Substitutions in a nanobody against a DUF2218 protein

The target is a DUF2218 domain-containing protein from Pseudomonadota.

Target sequence: MLQSHTMIATPTASRYITRLCKHWGHRFHVDFDEQQGFIDFGDAQCRLAATATTLGITLISDNEASAELETVVEEHLLRFVPAGEHLAFAWQRTPAEAGGDAP

Starting nanobody, numbered sequentially along the chain: EVQLVESGGGLVQPGGSLRLSCAASGVTFSNNQMGWFRQAPGKGREFVATHYRTSSGIRTNYADSVKGRFTISRDNAGNSVYLQMNSLRAEDTAVYYCLFRPLGVRALRYYPDYWGQGTQVTVSS

Folding the sequences together gives this model.
């Protein structure tokens, strides 16, 4: 399992969480509020976290799927970005907690 | 190729019960959603109930109009889904369609939803 994480500077993180989770809620199990989001793709998960100035995105997947999932999430978020605005993605990949149950 | 066979529809009086079954064959996806949608004459397709089987666990969801009356379940092998429909009402009259939706990052891009041919449920005096 691999974790991919990016922290995006934006004043509208909550809006992106809501839009993405509503968009995918018709296909996947999602759970979200204005500060946090969770999307279960089945073999992978996406967690979103908002502050006043940032959107944090964490993806958990197998190693082979990580690049594709990053791309899928980017493509969908970019559809919500108003003209003249930008989201900068800088994914950092780390091994996910292997073999352990997290409390 | 995934194929779905629904059964269990029929004519029933208001307040009665029916149990729908949907058997999937050709299934190779361990992460999937199975469920039921319905379509009444002259109306669009409407969500009824779903059962998710994923690496993070099992979840079920119901449309508000059927909560407390309908129960979705799945056999141990996960290739058949059932809908127990109790306290049936005239507004439940519809063709009921079984859904199989592959889940997973790869499935998101490469595999469609699969639908059964439908089974008629008629609730009439």
């Amino acid at each position: 399992m691999l974790q991919s994480h990016t922290m995006i500077a934006t004043p509208t993180a909550s809006r992106y969480i809501t839009r993405l989770c509503k968009h995918w809620g018709h296909r996947f199990h999602v759970d979200f509020d204005e500060q946090q989001g969770f999307i279960d793709f089945g073999d992978a998960q996406c967690r979103l976290a908002a502050t006043a100035t940032t959107l944090g995105i964490t993806l958990i997947s197998d190693n082979e799927a990580s690049a594709e999932l990053e791309t899928v999430v980017e493509e969908h978020l970019l559809r919500f970005v108003p003209a003249g605005e930008h989201l900068a993605f800088a994914w950092q990949r780390t091994p996910a907690e292997a073999g352990g149950d997290a409390p | 190729e995934v194929q779905l066979v629904e059964s269990g529809g029929g004519l029933v009086q208001p307040g009665g019960s029916l149990r729908l079954s949907c058997a999937a064959s050709g299934v190779t996806f361990s992460n999937n959603q199975m469920g039921w949608f319905r379509q009444a004459p002259g109306k669009g397709r409407e969500f009824v109930a779903t059962h998710y089987r994923t690496s993070s666990g099992i979840r079920t969801n119901y449309a508000d109009s059927v909560k407390g009356r309908f129960t979705i379940s799945r056999d141990n092998a996960g290739n058949s889904v059932y809908l127990q429909m109790n306290s049936l009402r005239a507004e439940d009259t519809a063709v009921y369609y079984c859904l199989f939706r592959p889940l997973g990052v790869r499935a998101l891009r490469y595999y469609p939803d699969y639908w059964g041919q439908g089974t008629q449920v008629t609730v009439s005096s």

All structures and binding effects here are computed predictions, not experimental measurements.

Problem. The binder's T54, in CDR2, hydrogen bonds to target D40 and rests against D40 and G42. Does T54Q affect binding relative to the starting baseline?

Solution. It seems to: predicted binding weakens. No reliable pose emerges, but glutamine may be too long for the close fit threonine makes.

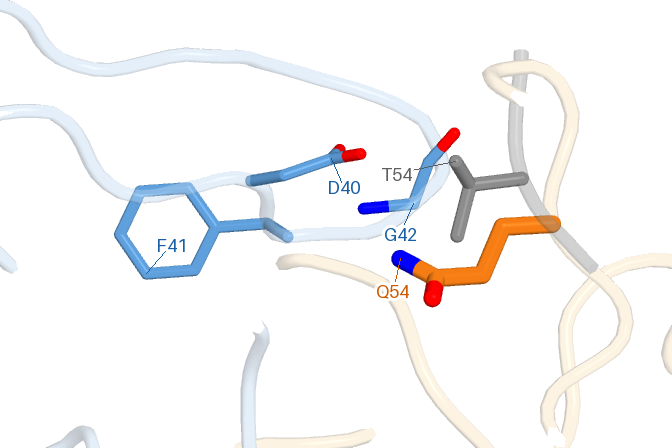
T54Q, with the old side chain gray, the new one orange, and target D40, F41 and G42 blue. Dashes in these pictures mark polar contacts in a single prediction; some don't hold up in repeat predictions, and the text doesn't count them.

Problem. In CDR3, V105 touches the target's helical A65, E68 and L69, and its backbone hydrogen bonds to D43. Determine whether V105I retains, exceeds or falls short of baseline binding.

Solution. It is predicted to retain it. Isoleucine trades target A65 for F41 and A44, apparently an even exchange. The baseline keeps valine.

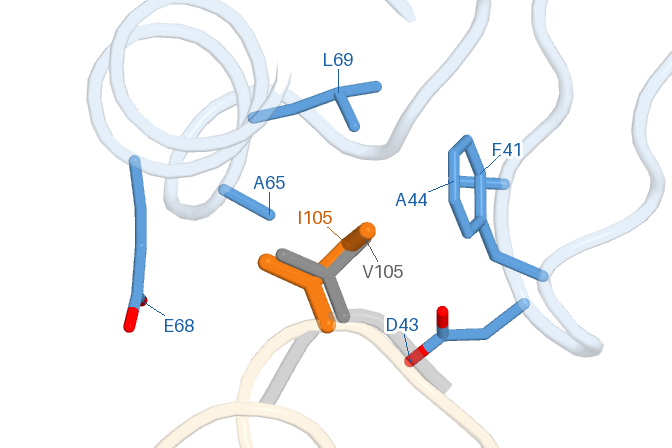
V105I beside target F41, D43, A44, A65, E68 and L69.

Problem. R59 in CDR2 lies against target H29 and hydrogen bonds to it. R101 in CDR3 bonds to the target's H26 backbone and touches the like-charged R27. How would R59Q with R101E change engagement?

Solution. Predicted engagement weakens, with no dependable pose. Although glutamate might seem suited to target R27, its effect cannot be separated from that of R59Q.

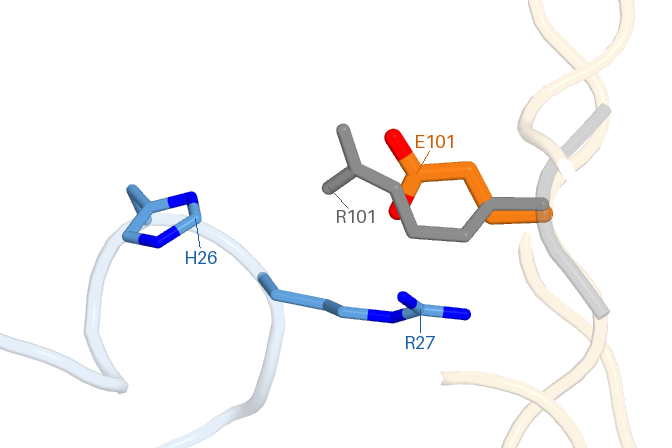
R101E laid onto the earlier design's pose, near target H26 and R27.

Problem. Y111 in CDR3 only grazes target R27. Does Y111D affect binding?

Solution. It doesn't appear to in the model. Aspartate also just brushes R27, probably too loosely for the opposite charges to help. The mutant is set aside.

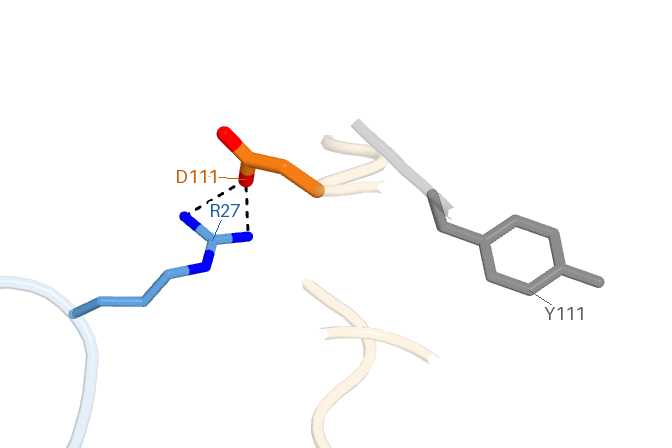
Y111D near target R27.

Problem. Y52 in CDR2 rests on target F28, while binder R101 meets target H26 and R27. Determine how Y52W with R101W compares with the baseline.

Solution. Its predicted binding falls short, and its placement is uncertain. Tryptophan may be too bulky at either position, but this mutant cannot show which.

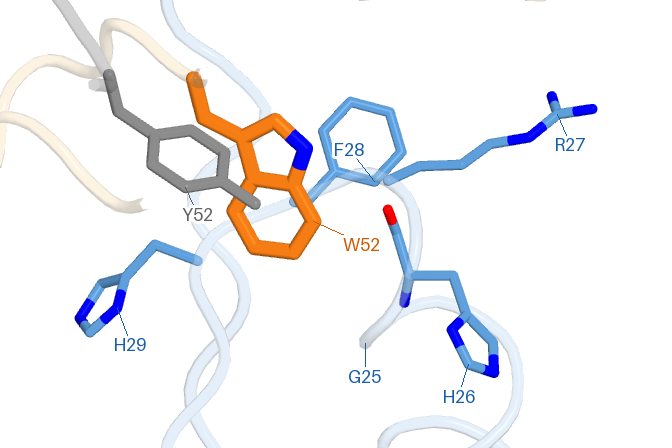
Y52W beside target residues G25 through H29.

Problem. How would R101V alone, removing the arginine that bonds to target H26 and sits against R27, change engagement?

Solution. Predicted engagement is about unchanged, so R101 stays. Valine still touches target R27, and binder Q33 gains a hydrogen bond to that residue's backbone. This bond and reduced charge repulsion may offset losing H26.

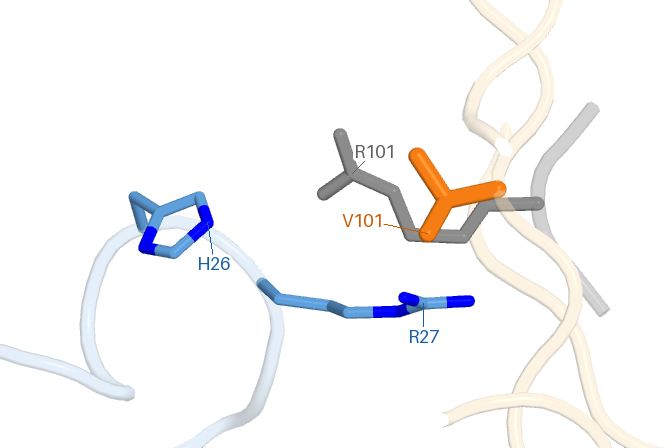
R101V near target H26 and R27.

Problem. D113 in CDR3 has no lasting contact with the target. Does D113E affect binding?

Solution. It seems to: predicted binding improves, and this mutant becomes the baseline. E113 makes no lasting contact either, though binder Y52 now reaches target H29. The effect may be indirect; the contacts do not establish a cause.

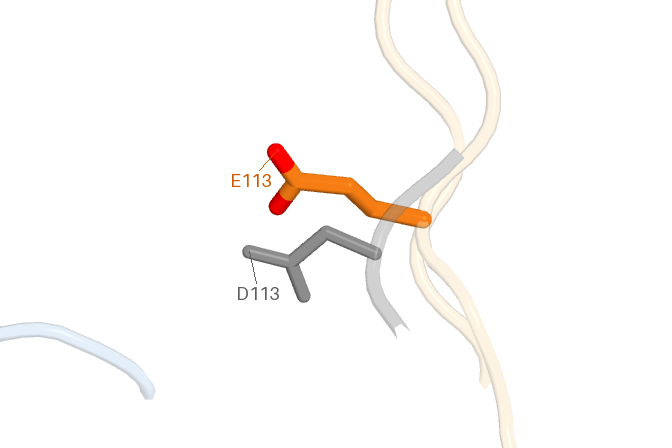
D113E, with no target residue close enough to draw.

Problem. Q33 in CDR1 brushes target R27, and binder V105 now contacts target D43, A65 and E68. Determine whether Q33M with V105I retains, exceeds or falls short of baseline binding.

Solution. It retains it in the prediction. M33 has no stable partner, while I105 adds target A44, with no evident net benefit. Neither substitution is kept.

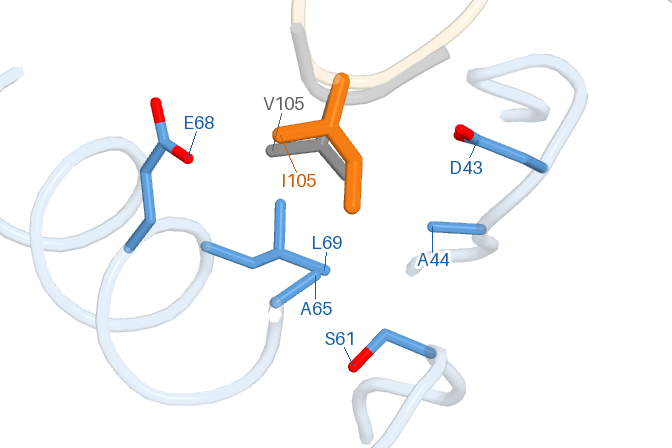
V105I among target D43, A44, A65, E68 and L69.

Problem. L103 in CDR3 nestles against target F28 and G42. How would L103T change engagement?

Solution. It weakens modelled engagement. Threonine hydrogen bonds to target D43 and the binder shifts: its framework F37 and R45 meet the target around H26, while its N31 and Y52 lose packing contacts. Leucine's larger nonpolar side chain probably anchors the loop on target F28.

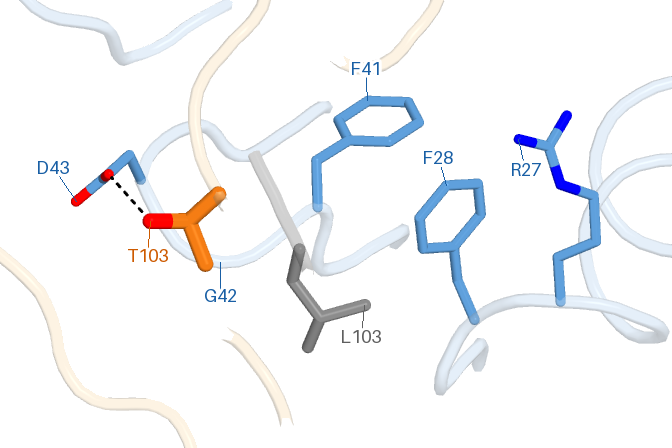
L103T with target R27, F28, F41, G42 and D43.

Problem. S55 in CDR2 hydrogen bonds to the target's G42 backbone through both backbone and side chain, and binder Y111 skims target R27. Does S55G with Y111N affect binding?

Solution. It seems to: computed binding weakens, and no trustworthy pose results. Glycine removes a bonding hydroxyl and may loosen CDR2, but Y111N could also contribute.

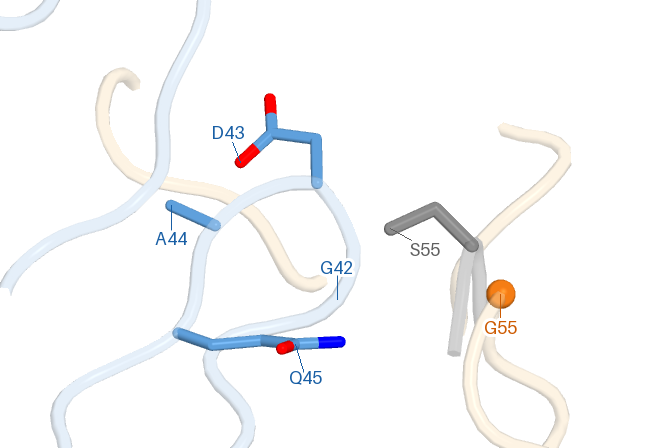
S55G beside target G42, D43, A44 and Q45.

Problem. Binder Q33 has only a glancing contact with target R27. Determine how Q33E compares with the baseline.

Solution. It falls far short in predicted binding and has no reliable pose. So faint a contact does not explain the loss, although a charge may be costly if this position is partly buried.

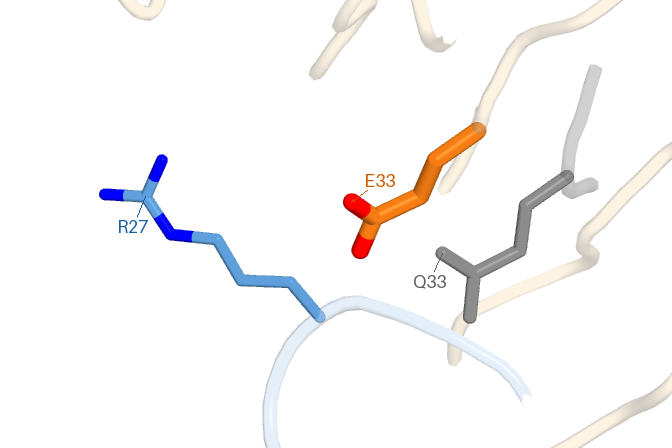
Q33E near target R27.

Problem. The backbone of A107 in CDR3 hydrogen bonds to target R27. How would A107Q change engagement?

Solution. Predicted engagement weakens. The bond disappears and the binder moves, its Y52 leaving target F28 and H29 for D40 and G42. The original loop arrangement may need a small side chain here.

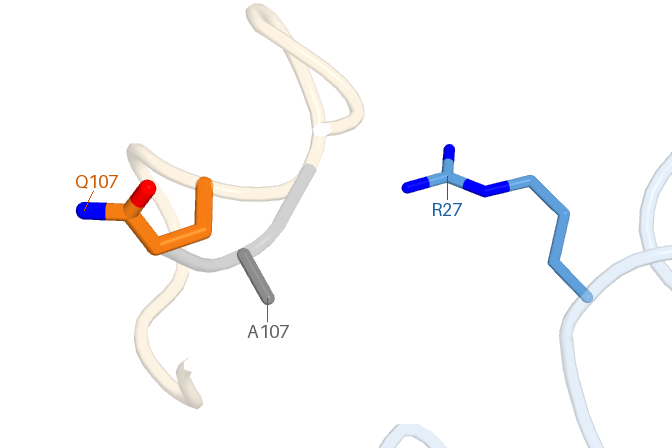
A107Q near target R27.

Problem. L108 in CDR3 sits among target W24, F28, F41 and V72, while binder Y111 scarcely reaches target R27. Does L108I with Y111D affect binding?

Solution. It seems to: predicted binding improves, and both substitutions join the baseline. I108 keeps those hydrophobic neighbours and adds a backbone hydrogen bond to target R27, which now forms a salt bridge with binder D111. Binder Y52 loses target H29. Since Y111D alone makes little difference in the starting design, I108 or the inherited E113 may help position the aspartate; neither new substitution earns sole credit.

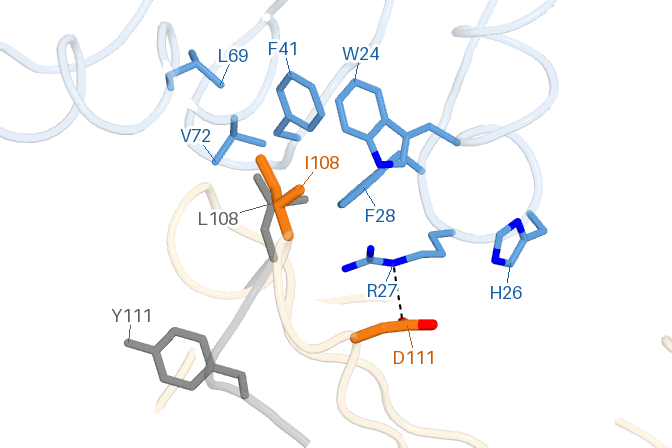
L108I and Y111D with target W24, R27, F28, F41 and V72.

Problem. In this baseline, V105 bonds through its backbone to target D43 and touches A65, E68 and L69. Determine whether V105I retains, exceeds or falls short of its binding.

Solution. It is predicted to fall short. Isoleucine exchanges target A65 for A44, and binder Y52 regains target H29. The revised CDR3 may have less room for bulk that earlier baselines tolerate.

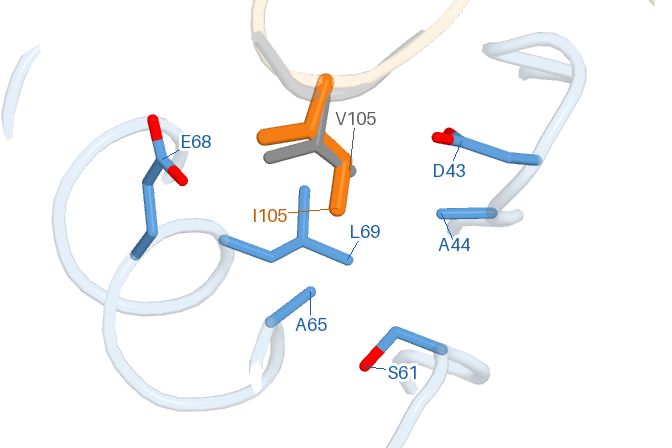
V105I beside target D43, A44, A65, E68 and L69.

Problem. Binder Y52 leans on target F28. How would Y52L change engagement?

Solution. It weakens computed engagement. Leucine loses F28 and only grazes target R27, whose positive charge now lies close to binder R101. Tyrosine's flat ring probably reaches the phenylalanine better.

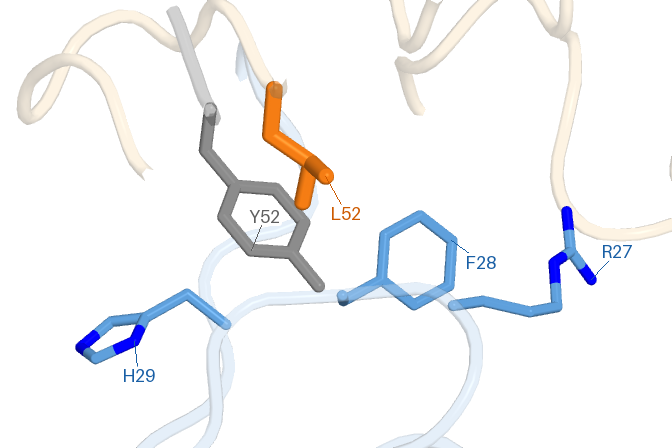
Y52L with target R27, F28 and H29.

Problem. Y110 in CDR3 makes no persistent target contact. Does Y110D affect binding?

Solution. It seems to: predicted binding weakens. Aspartate also lacks a target partner, so the contacts offer no explanation. Tyrosine may support the loop's shape.

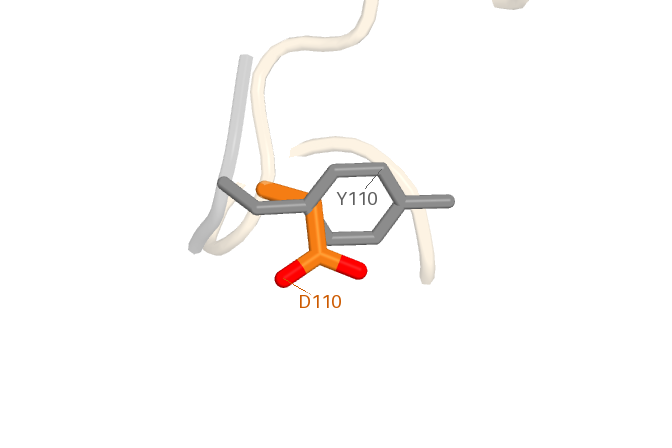
Y110D, with no target residue near enough to show.

Problem. Binder R59 both touches and hydrogen bonds to target H29. Determine how R59T compares with the baseline.

Solution. It exceeds it in predicted binding and is carried forward. Threonine stays against H29 without the hydrogen bond. Binder Y52 also reaches H29, and binder S56 bonds to target Q45. A shorter side chain may let CDR2 settle closer.

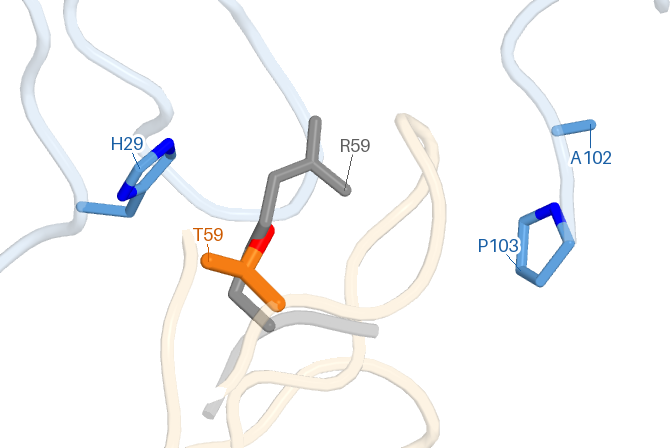
R59T with target H29, A102 and P103.

Problem. With T59 in place, binder V105 still contacts target D43, A65, E68 and L69. How would V105I change engagement here?

Solution. Modelled engagement weakens, so valine stays. Isoleucine again swaps target A65 for A44, and binder R109 loses target V72. This fits the idea that the revised CDR3 accommodates extra bulk poorly.

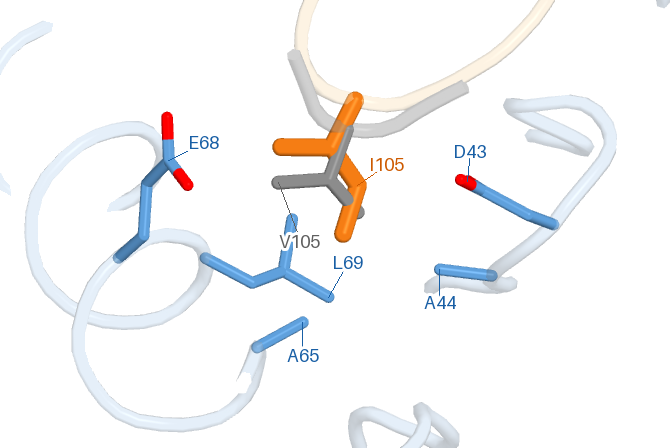
V105I near target D43, A44, A65, E68 and L69.

The best design overall combines R59T, L108I, Y111D and D113E. Its predicted binding is far better than the starting nanobody's, with moderate confidence in the modelled interface.

Final sequence: EVQLVESGGGLVQPGGSLRLSCAASGVTFSNNQMGWFRQAPGKGREFVATHYRTSSGITTNYADSVKGRFTISRDNAGNSVYLQMNSLRAEDTAVYYCLFRPLGVRAIRYDPEYWGQGTQVTVSS

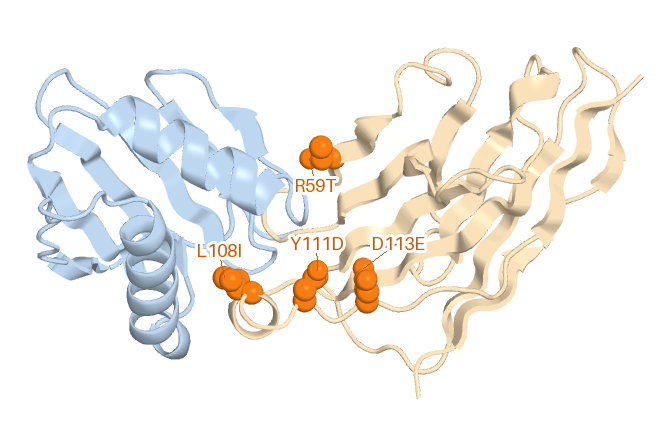
The final complex, with the target pale blue, the binder pale orange and the side chains that differ from the start as orange spheres.

The predictions favor a binder that covers the target's nonpolar patch: I108 against target W24, F28, F41 and V72, L103 and aromatic Y52 on target F28, and compact V105 against the helix. Around this patch they favor short hydroxyl-bearing side chains, with binder T54, S55 and S56 bonding along target D40, G42 and Q45, and binder T59 beside target H29. Small binder residues G104 and A107 supply backbone hydrogen bonds, while binder D111 and R109 form salt bridges with target R27 and E75, respectively.

In the binder, the predictions argue against glutamine at 54 or 107, threonine at 103, leucine at 52, and isoleucine at 105 once I108 and D111 are present. Acidic residues need careful placement: D111 alongside I108, and E113, are favored, whereas D110 and especially E33 are disfavored even though those positions hardly meet the target.